Designing a nanobody against BamB

The surface our nanobody covers on BamB, an outer membrane protein assembly factor from Prosthecobacter, has two faces to its chemistry. One is largely hydrophobic, made of leucines and aromatic rings near the start of the chain. The other sets charged side chains beside a tryptophan-bearing loop. None of these binders has been made or tested, and every structure and outcome is computed.

Here is the target: MNLKLTDFLFTAFNGIVAAVHRGTGEILWKWQAPWGNGFVSLLPDGDRLIVSVSGYLYALDAWSGAQIWMNEMKGCGIGVASLASMSASTSHPHLAVAAAAAQESAAPGTFPGMMPGGMG

And here is the starting nanobody: QVQLVETGGGLVQPGGSLRLSCAASGFTFSKYIMGWARQVPGKGLEWVSYIFPIGSTLYQDSVKGRFTISRDNAKSTVYLQMNSLKPEDTAVYYCATPIRDPGSTTAHWSWGQGTQVTVSS

The predicted pose of the binder on its target:
């Protein structure tokens, strides 16, 4: 059996990106962002993963999780990013952002000490 | 300038053992997946095992329990310990890693020159 990138599932949270084998659930690799520890947005791009977290942008090698480059995105803030490429494999970042915002909005206008798990 | 150099092949009787080594250079070894593949006479090239940077491993079913892949990041070397060898394991063994040209969105697997393993009485 030849390993292919289609055998990988990618998950990300808390500044961590992990590849998981889709057939077994085994973690194949993990990568910790050097900067940023919040929500992580992912976009597959060829054999790379484009990663956004806390306003930082990274590219990872999808086979190994090795960081290829980083950009601080100075002046762009720290919000949850939408990601897109011109390829046919482009994700639907609007839906991912809307789902994340719906979970977060249970908390944002209510404040400190009103609910456990409420975040800002 | 990626270089992969396999050693440790040879002739061994059925049931015997060999340890293959692959010395790697020209990239940050500790950050990349490494793999072993083999060219079996009369068949195409087939993967044998992979090892990921965090130590997770994958094995072809026919070698599971008999072969062990490992890595030494300080020596930039990947190993394949082959126990309980069978005549069917006779092949040229290659180590490999995916390498990315600068600016490319895709990687290509780079291969060493190979080392011959022959299992025969």
């Amino acid at each position: 059996m030849n390993l292919k990138l289609t055998d990988f599932l990618f998950t990300a949270f808390n500044g961590i990106v992990a590849a998981v084998h889709r057939g077994t659930g085994e973690i194949l690799w993990k990568w910790q962002a050097p900067w940023g520890n919040g929500f992580v947005s992912l976009l597959p791009d060829g054999d790379r993963l484009i990663v956004s977290v806390s306003g930082y942008l990274y590219a990872l090698d999808a086979w190994s999780g090795a960081q290829i480059w980083m950009n601080e995105m100075k002046g762009c803030g720290i919000g949850v990013a939408s990601l897109a490429s011109m390829s046919a494999s482009t994700s639907h970042p609007h839906l991912a952002v809307a789902a994340a915002a719906a979970q977060e909005s249970a908390a944002p206008g209510t404040f400190p000490g009103m609910m456990p798990g409420g975040m800002g | 300038q990626v270089q992969l150099v396999e050693t440790g092949g040879g002739l061994v009787q059925p049931g015997g053992s060999l340890r293959l080594s692959c010395a790697a250079s020209g990239f940050t070894f500790s950050k990349y997946i490494m793999g072993w593949a083999r060219q079996v006479p009369g068949k195409g090239l087939e993967w044998v095992s992979y090892i990921f940077p965090i130590g997770s491993t994958l094995y072809q079913d026919s070698v599971k329990g008999r072969f062990t892949i490992s890595r030494d990041n300080a020596k930039s070397t990947v190993y394949l310990q082959m126990n309980s060898l069978k005549p069917e394991d006779t092949a040229v063994y290659y180590c490999a890693t995916p390498i990315r040209d600068p600016g490319s969105t895709t990687a290509h697997w780079s291969w060493g020159q190979g080392t011959q393993v022959t299992v025969s009485s």

We number sequentially along each chain, with no antibody numbering scheme. At the outset, the binder's CDR2 lies across target Leu3, Phe8, Leu28 and Trp29. CDR1 meets Trp63, Ser64 and Ala66, while CDR3 reaches Asp47, Arg48, Asp61 and Trp63. We compare each variant with the running best, initially this design.

We begin with Ile54Ser in CDR2 and Ala107Thr in CDR3, which together seem to do nothing for predicted binding. Binder Ile54 packs against target Leu28 and Trp29; serine gives up Trp29 but hydrogen-bonds to the backbone of Ile27 and Leu28. Binder Thr107 keeps alanine's backbone hydrogen bond to target Asp47, adds bonds to Asp47 and Asp61, and touches Trp63. Neighboring CDR2 residues lose some packing, so polar gains may offset hydrophobic losses. We keep neither substitution.

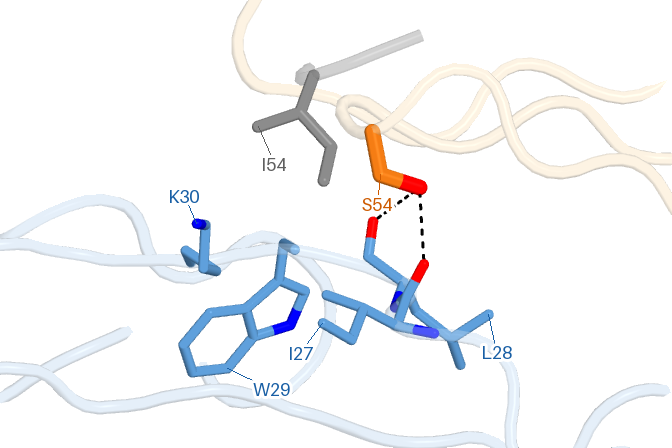
Ile54Ser beside target Ile27, Leu28 and Trp29, with the old side chain gray, the new one orange and target residues blue. Only one of the repeated predictions is pictured each time, with dashes for its possible hydrogen bonds; a bond that most other predictions lack is treated as absent in the text.

Pairing Ala107Thr with Lys31Ile in CDR1 is predicted to be unfavorable for binding. Binder Lys31 only grazes target Ser64 and Ala66, whereas isoleucine rests against Ala66. Thr107 again engages target Asp47 and Trp63, though not Asp61. These added contacts don't explain the decline, and we cannot assign it to either substitution. Both are dropped.

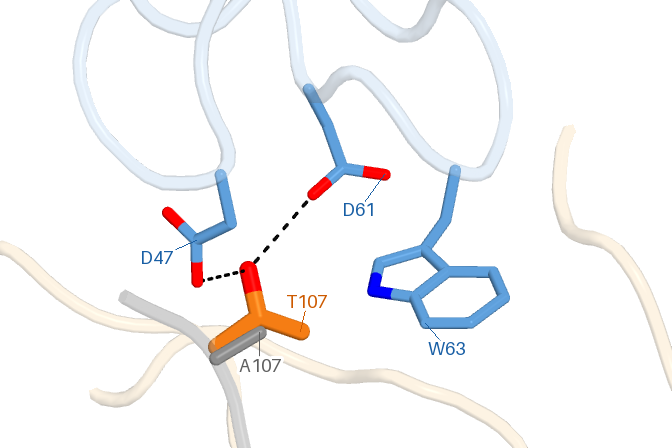
Ala107Thr with target Asp47, Asp61 and Trp63.

For Pro53Ser in CDR2, the computed consequence for complex formation is a gain. Proline just brushes target Ser64, and serine is similarly peripheral, near Trp29 and Ser64. Farther away, binder Arg100 gains a salt bridge to target Asp47, while binder Thr105 loses its backbone hydrogen bond to that residue. Removing proline's rigid ring may let the loops settle differently. This becomes the running best.

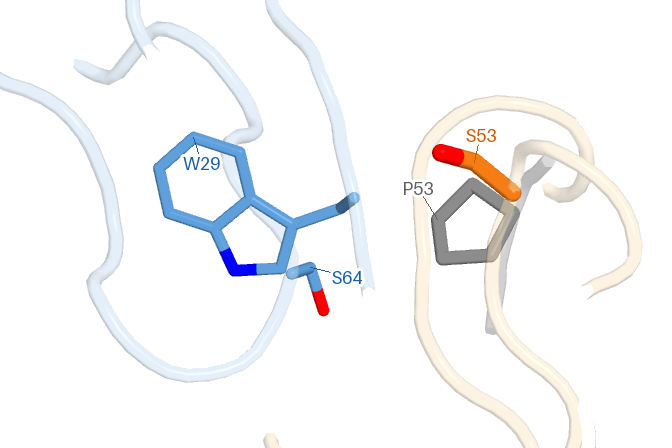
Pro53Ser with target Trp29 and Ser64.

The variant carrying Leu58Val in CDR2 and Thr106Phe in CDR3 probably binds less strongly, by prediction. Binder Leu58 reaches target Leu3, His21 and Leu28, but the shorter valine holds none of them. Thr106 is marginal at target Asp47, and phenylalanine finds no lasting partner. Binder Arg100 also loses its salt bridge to target Asp61 and its packing on Ile68. Either substitution could be responsible, and we discard both.

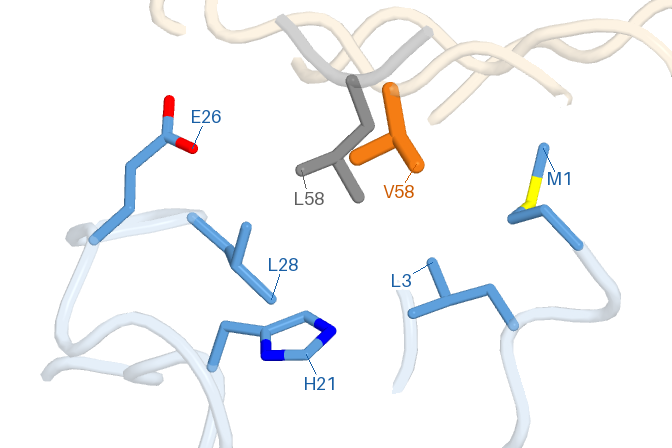
Leu58Val with target Leu3, His21 and Leu28.

With Tyr50Phe in CDR2, the binder is expected to track the running best closely. Tyrosine lies against target Met1 and Leu3 and hydrogen-bonds to the Leu3 backbone. Phenylalanine loses that bond but preserves the packing, which suggests the hydroxyl is dispensable. With nothing gained, Tyr50 stays.

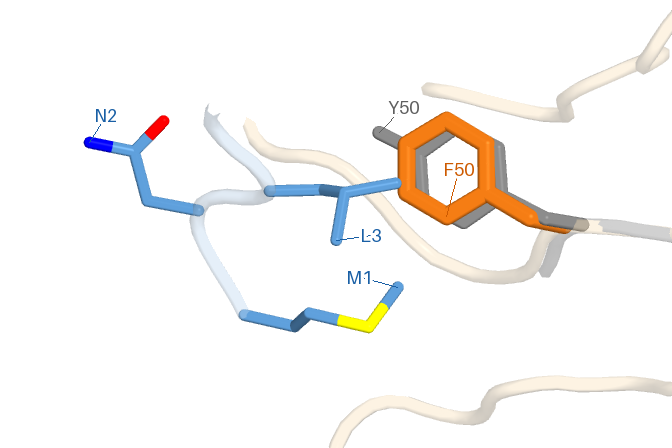
Tyr50Phe with target Met1, Asn2 and Leu3.

At the same position, Tyr50Ile seems to hurt predicted binding badly. No reliable bound arrangement emerges, so we have no new contacts to read. Since phenylalanine is tolerated, we can infer that target Met1 and Leu3 suit a broad aromatic ring, which a branched aliphatic side chain cannot replace. We reject it.

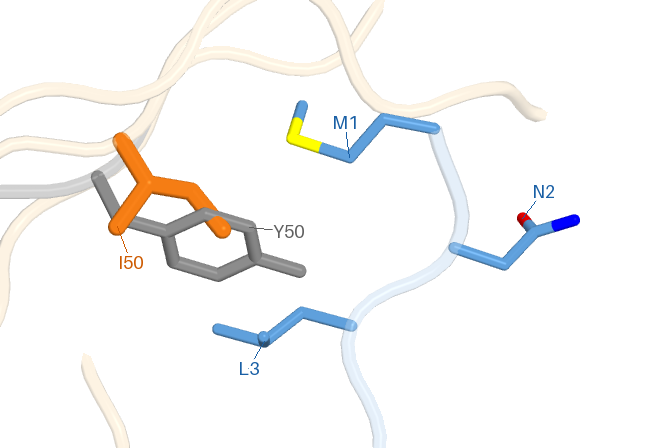
Tyr50Ile with target Met1, Asn2 and Leu3.

Thr57Ala, also in CDR2, is computed to be neutral for binding. Both side chains hardly reach target Glu26, so trimming the threonine presumably removes little of value. The running best stands.

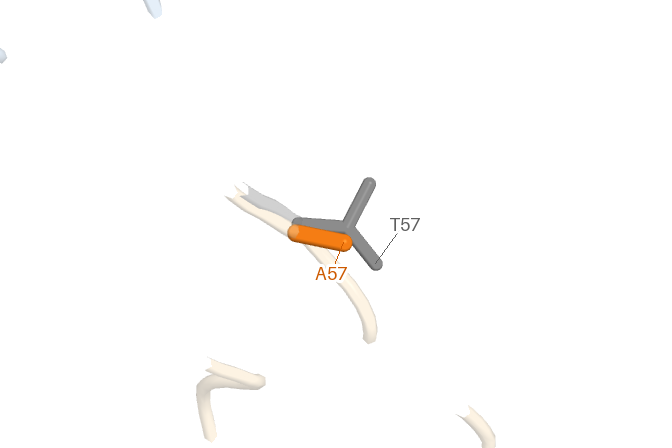
Thr57Ala, with no target residue close enough to be drawn.

Next come Thr28Asp in CDR1 and Thr105Ile in CDR3, and their modelled effect on the complex is a gain. Binder position 28 has no persistent target contact before or after. At 105, a glancing approach to target Asp47 and Arg48 becomes packing against Arg48, whose long side chain offers a nonpolar stretch. Binder Arg100 also no longer sits close to the like charge of Arg48, although that happens with Tyr50Phe too, without benefit. We cannot divide the credit, and both substitutions go forward.

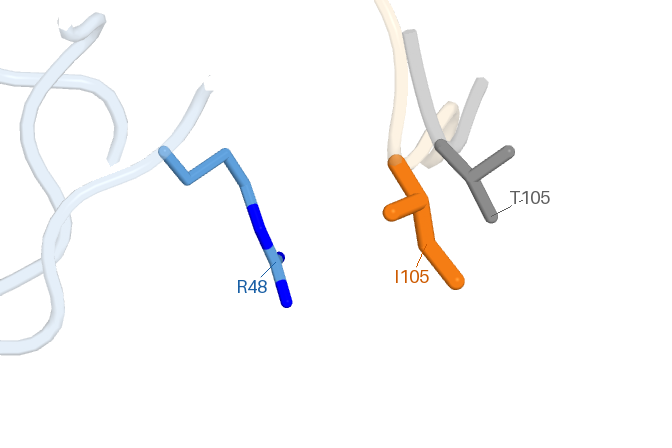
Thr105Ile with target Arg48.

The Pro98Asn variant, in CDR3, is predicted to bind more strongly. Asparagine packs against target Trp63 just as proline does, and binder Ile105 actually loses its packing on target Arg48. The contacts don't account for the improvement, though a less constrained backbone might. This is our new running best.

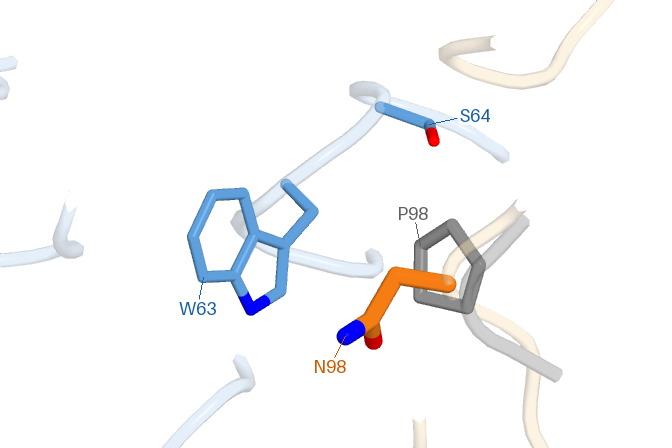
Pro98Asn with target Trp63 and Ser64.

With Tyr59Phe in CDR2, modelled binding stays about level with the running best. Either ring only skims target Met1, so the hydroxyl appears to matter little. We leave Tyr59 in place.

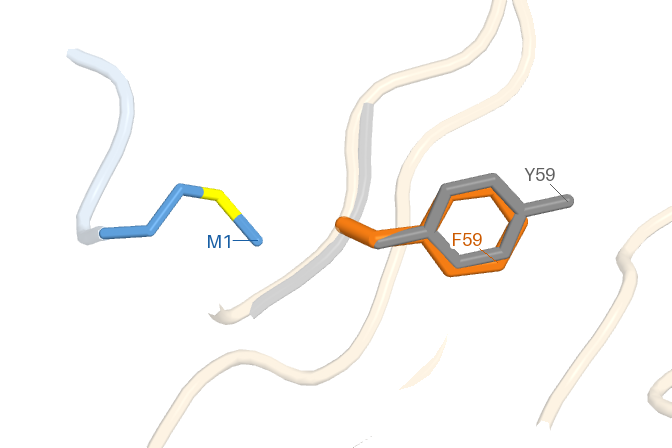
Tyr59Phe with target Met1.

The Trp109Arg substitution in CDR3 seems to weaken predicted binding sharply. Binder Trp109 packs against target Trp63, whereas arginine scarcely meets it. CDR1 suffers too: binder Tyr32 loses its packing on target Ser64, and Ile33 its backbone hydrogen bond to that serine. A flexible, charged side chain is probably a poor stand-in for a ring that helps seat this target loop. Trp109 stays.

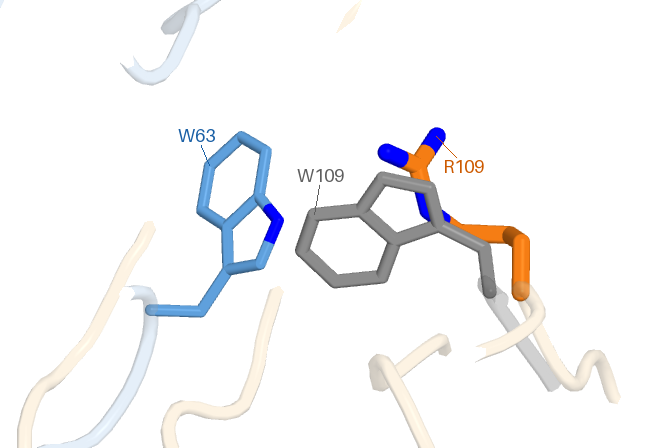
Trp109Arg with target Trp63.

Back in CDR2, Ile54Val is unfavorable for computed binding. Isoleucine now contacts target Ile27, Leu28 and Trp29. Valine, a carbon shorter, loses Ile27, and binder Phe52 slips off Trp29, although binder Ser56 picks up target Glu26. The smaller serine is tolerated in our earlier pair, but it brings backbone hydrogen bonds and a second substitution. Valine may simply give up packing without enough in return, so we keep isoleucine.

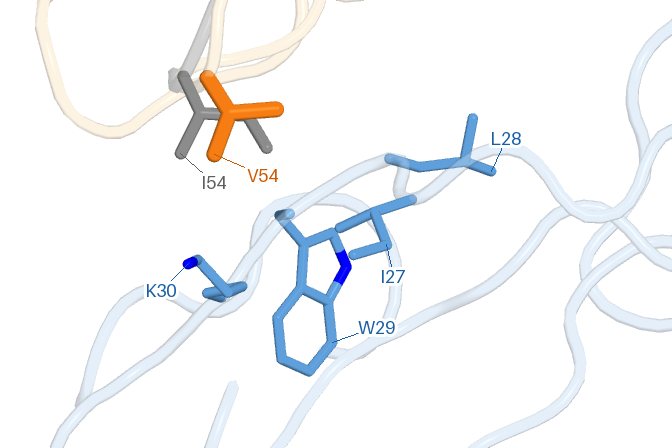
Ile54Val with target Ile27, Leu28 and Trp29.

For Ala107Ser in CDR3, the predicted result is a large loss. Serine retains the backbone hydrogen bond to target Asp47 and adds another bond to it, yet binder Ile33 loses its hydrogen bond to target Ser64. Size is an unlikely explanation, since the larger threonine appears in a neutral pair. The local contacts leave this result unexplained, and Ala107 remains.

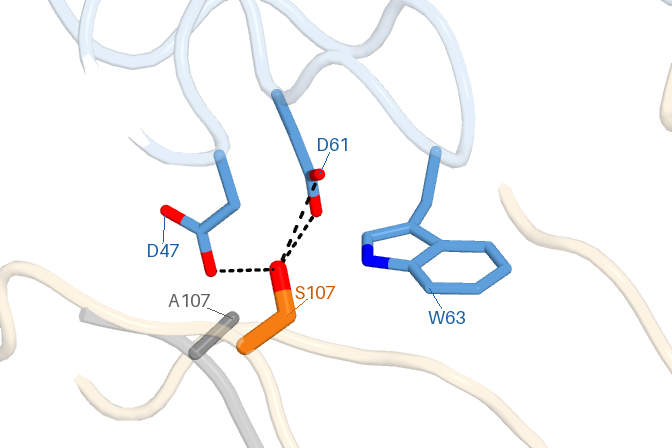
Ala107Ser with target Asp47, Asp61 and Trp63.

The Tyr32Pro variant, in CDR1, is expected to bind far less strongly. Tyrosine covers target Ser64 and Ala66, while proline barely reaches Ser64. Binder Lys31 moves against Ala66, but Ile33 again loses its bond to Ser64. Proline removes the ring and restricts the backbone, probably disturbing its neighbor. We set it aside.

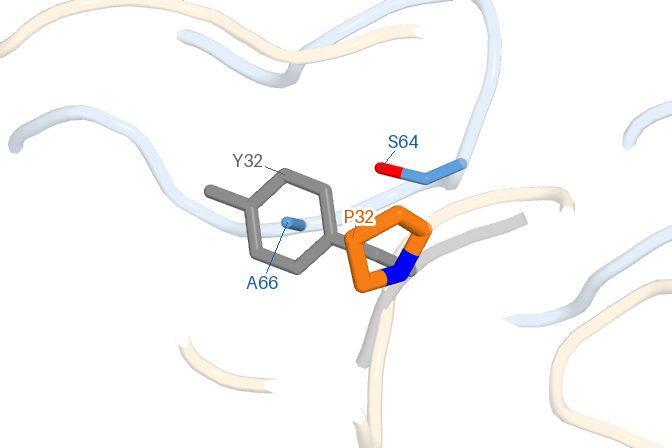
Tyr32Pro with target Ser64 and Ala66.

With Ser56Tyr in CDR2, the binder is predicted to fall far short of the running best. Serine hydrogen-bonds to the backbone of target Ile27 and touches Leu28. Tyrosine packs against Glu26 and Leu28 but loses that bond, and binder Leu58 comes away from target His21. The bulky ring likely prevents a close approach to the target backbone. Ser56 stays.

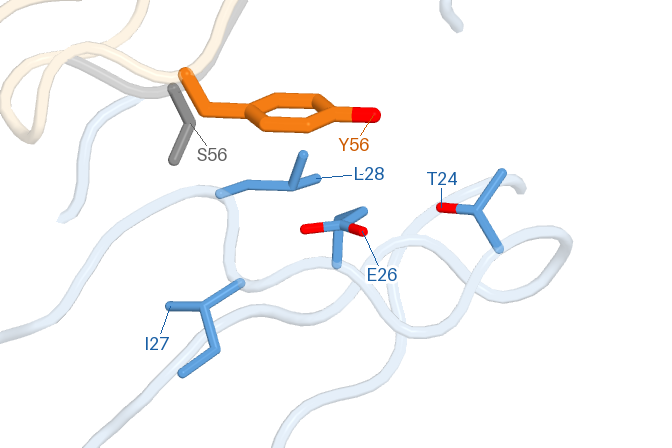
Ser56Tyr with target Glu26, Ile27 and Leu28.

The best design overall therefore carries Thr28Asp, Pro53Ser, Pro98Asn and Thr105Ile. Its interface is modelled with confidence, and its predicted binding is far better than at the start.

Here is its sequence: QVQLVETGGGLVQPGGSLRLSCAASGFDFSKYIMGWARQVPGKGLEWVSYIFSIGSTLYQDSVKGRFTISRDNAKSTVYLQMNSLKPEDTAVYYCATNIRDPGSITAHWSWGQGTQVTVSS

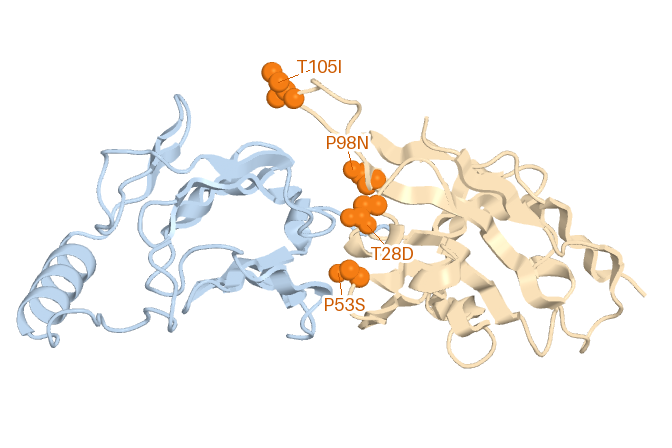
The whole final complex, with the target pale blue, the binder pale orange and side chains that differ from the start as orange spheres.

So what does this target want? On its hydrophobic patch, from Leu3 to Trp29, the predictions favor an aromatic ring at binder position 50, isoleucine over valine at 54, and a small hydrogen-bonding serine at 56. Binder Phe52 and Leu58 complete that packing, though neither is varied alone. Around target Trp63 and Ser64, they favor binder Tyr32 and Trp109, with the Ile33 backbone bond intact; several of the largest predicted losses share its disappearance. At target Asp47 and Asp61, the modelled partner is the positively charged binder Arg100, with Ala107 bonding to Asp47 through its backbone.

The predictions also favor serine at binder position 53 and asparagine at 98 over proline, and Asp28 with Ile105 as a pair, while the changes at 57 and 59 matter little. They argue against isoleucine at 50, arginine at 109, proline at 32, tyrosine at 56 and serine at 107, and against assuming that an extra hydrogen bond makes a better design.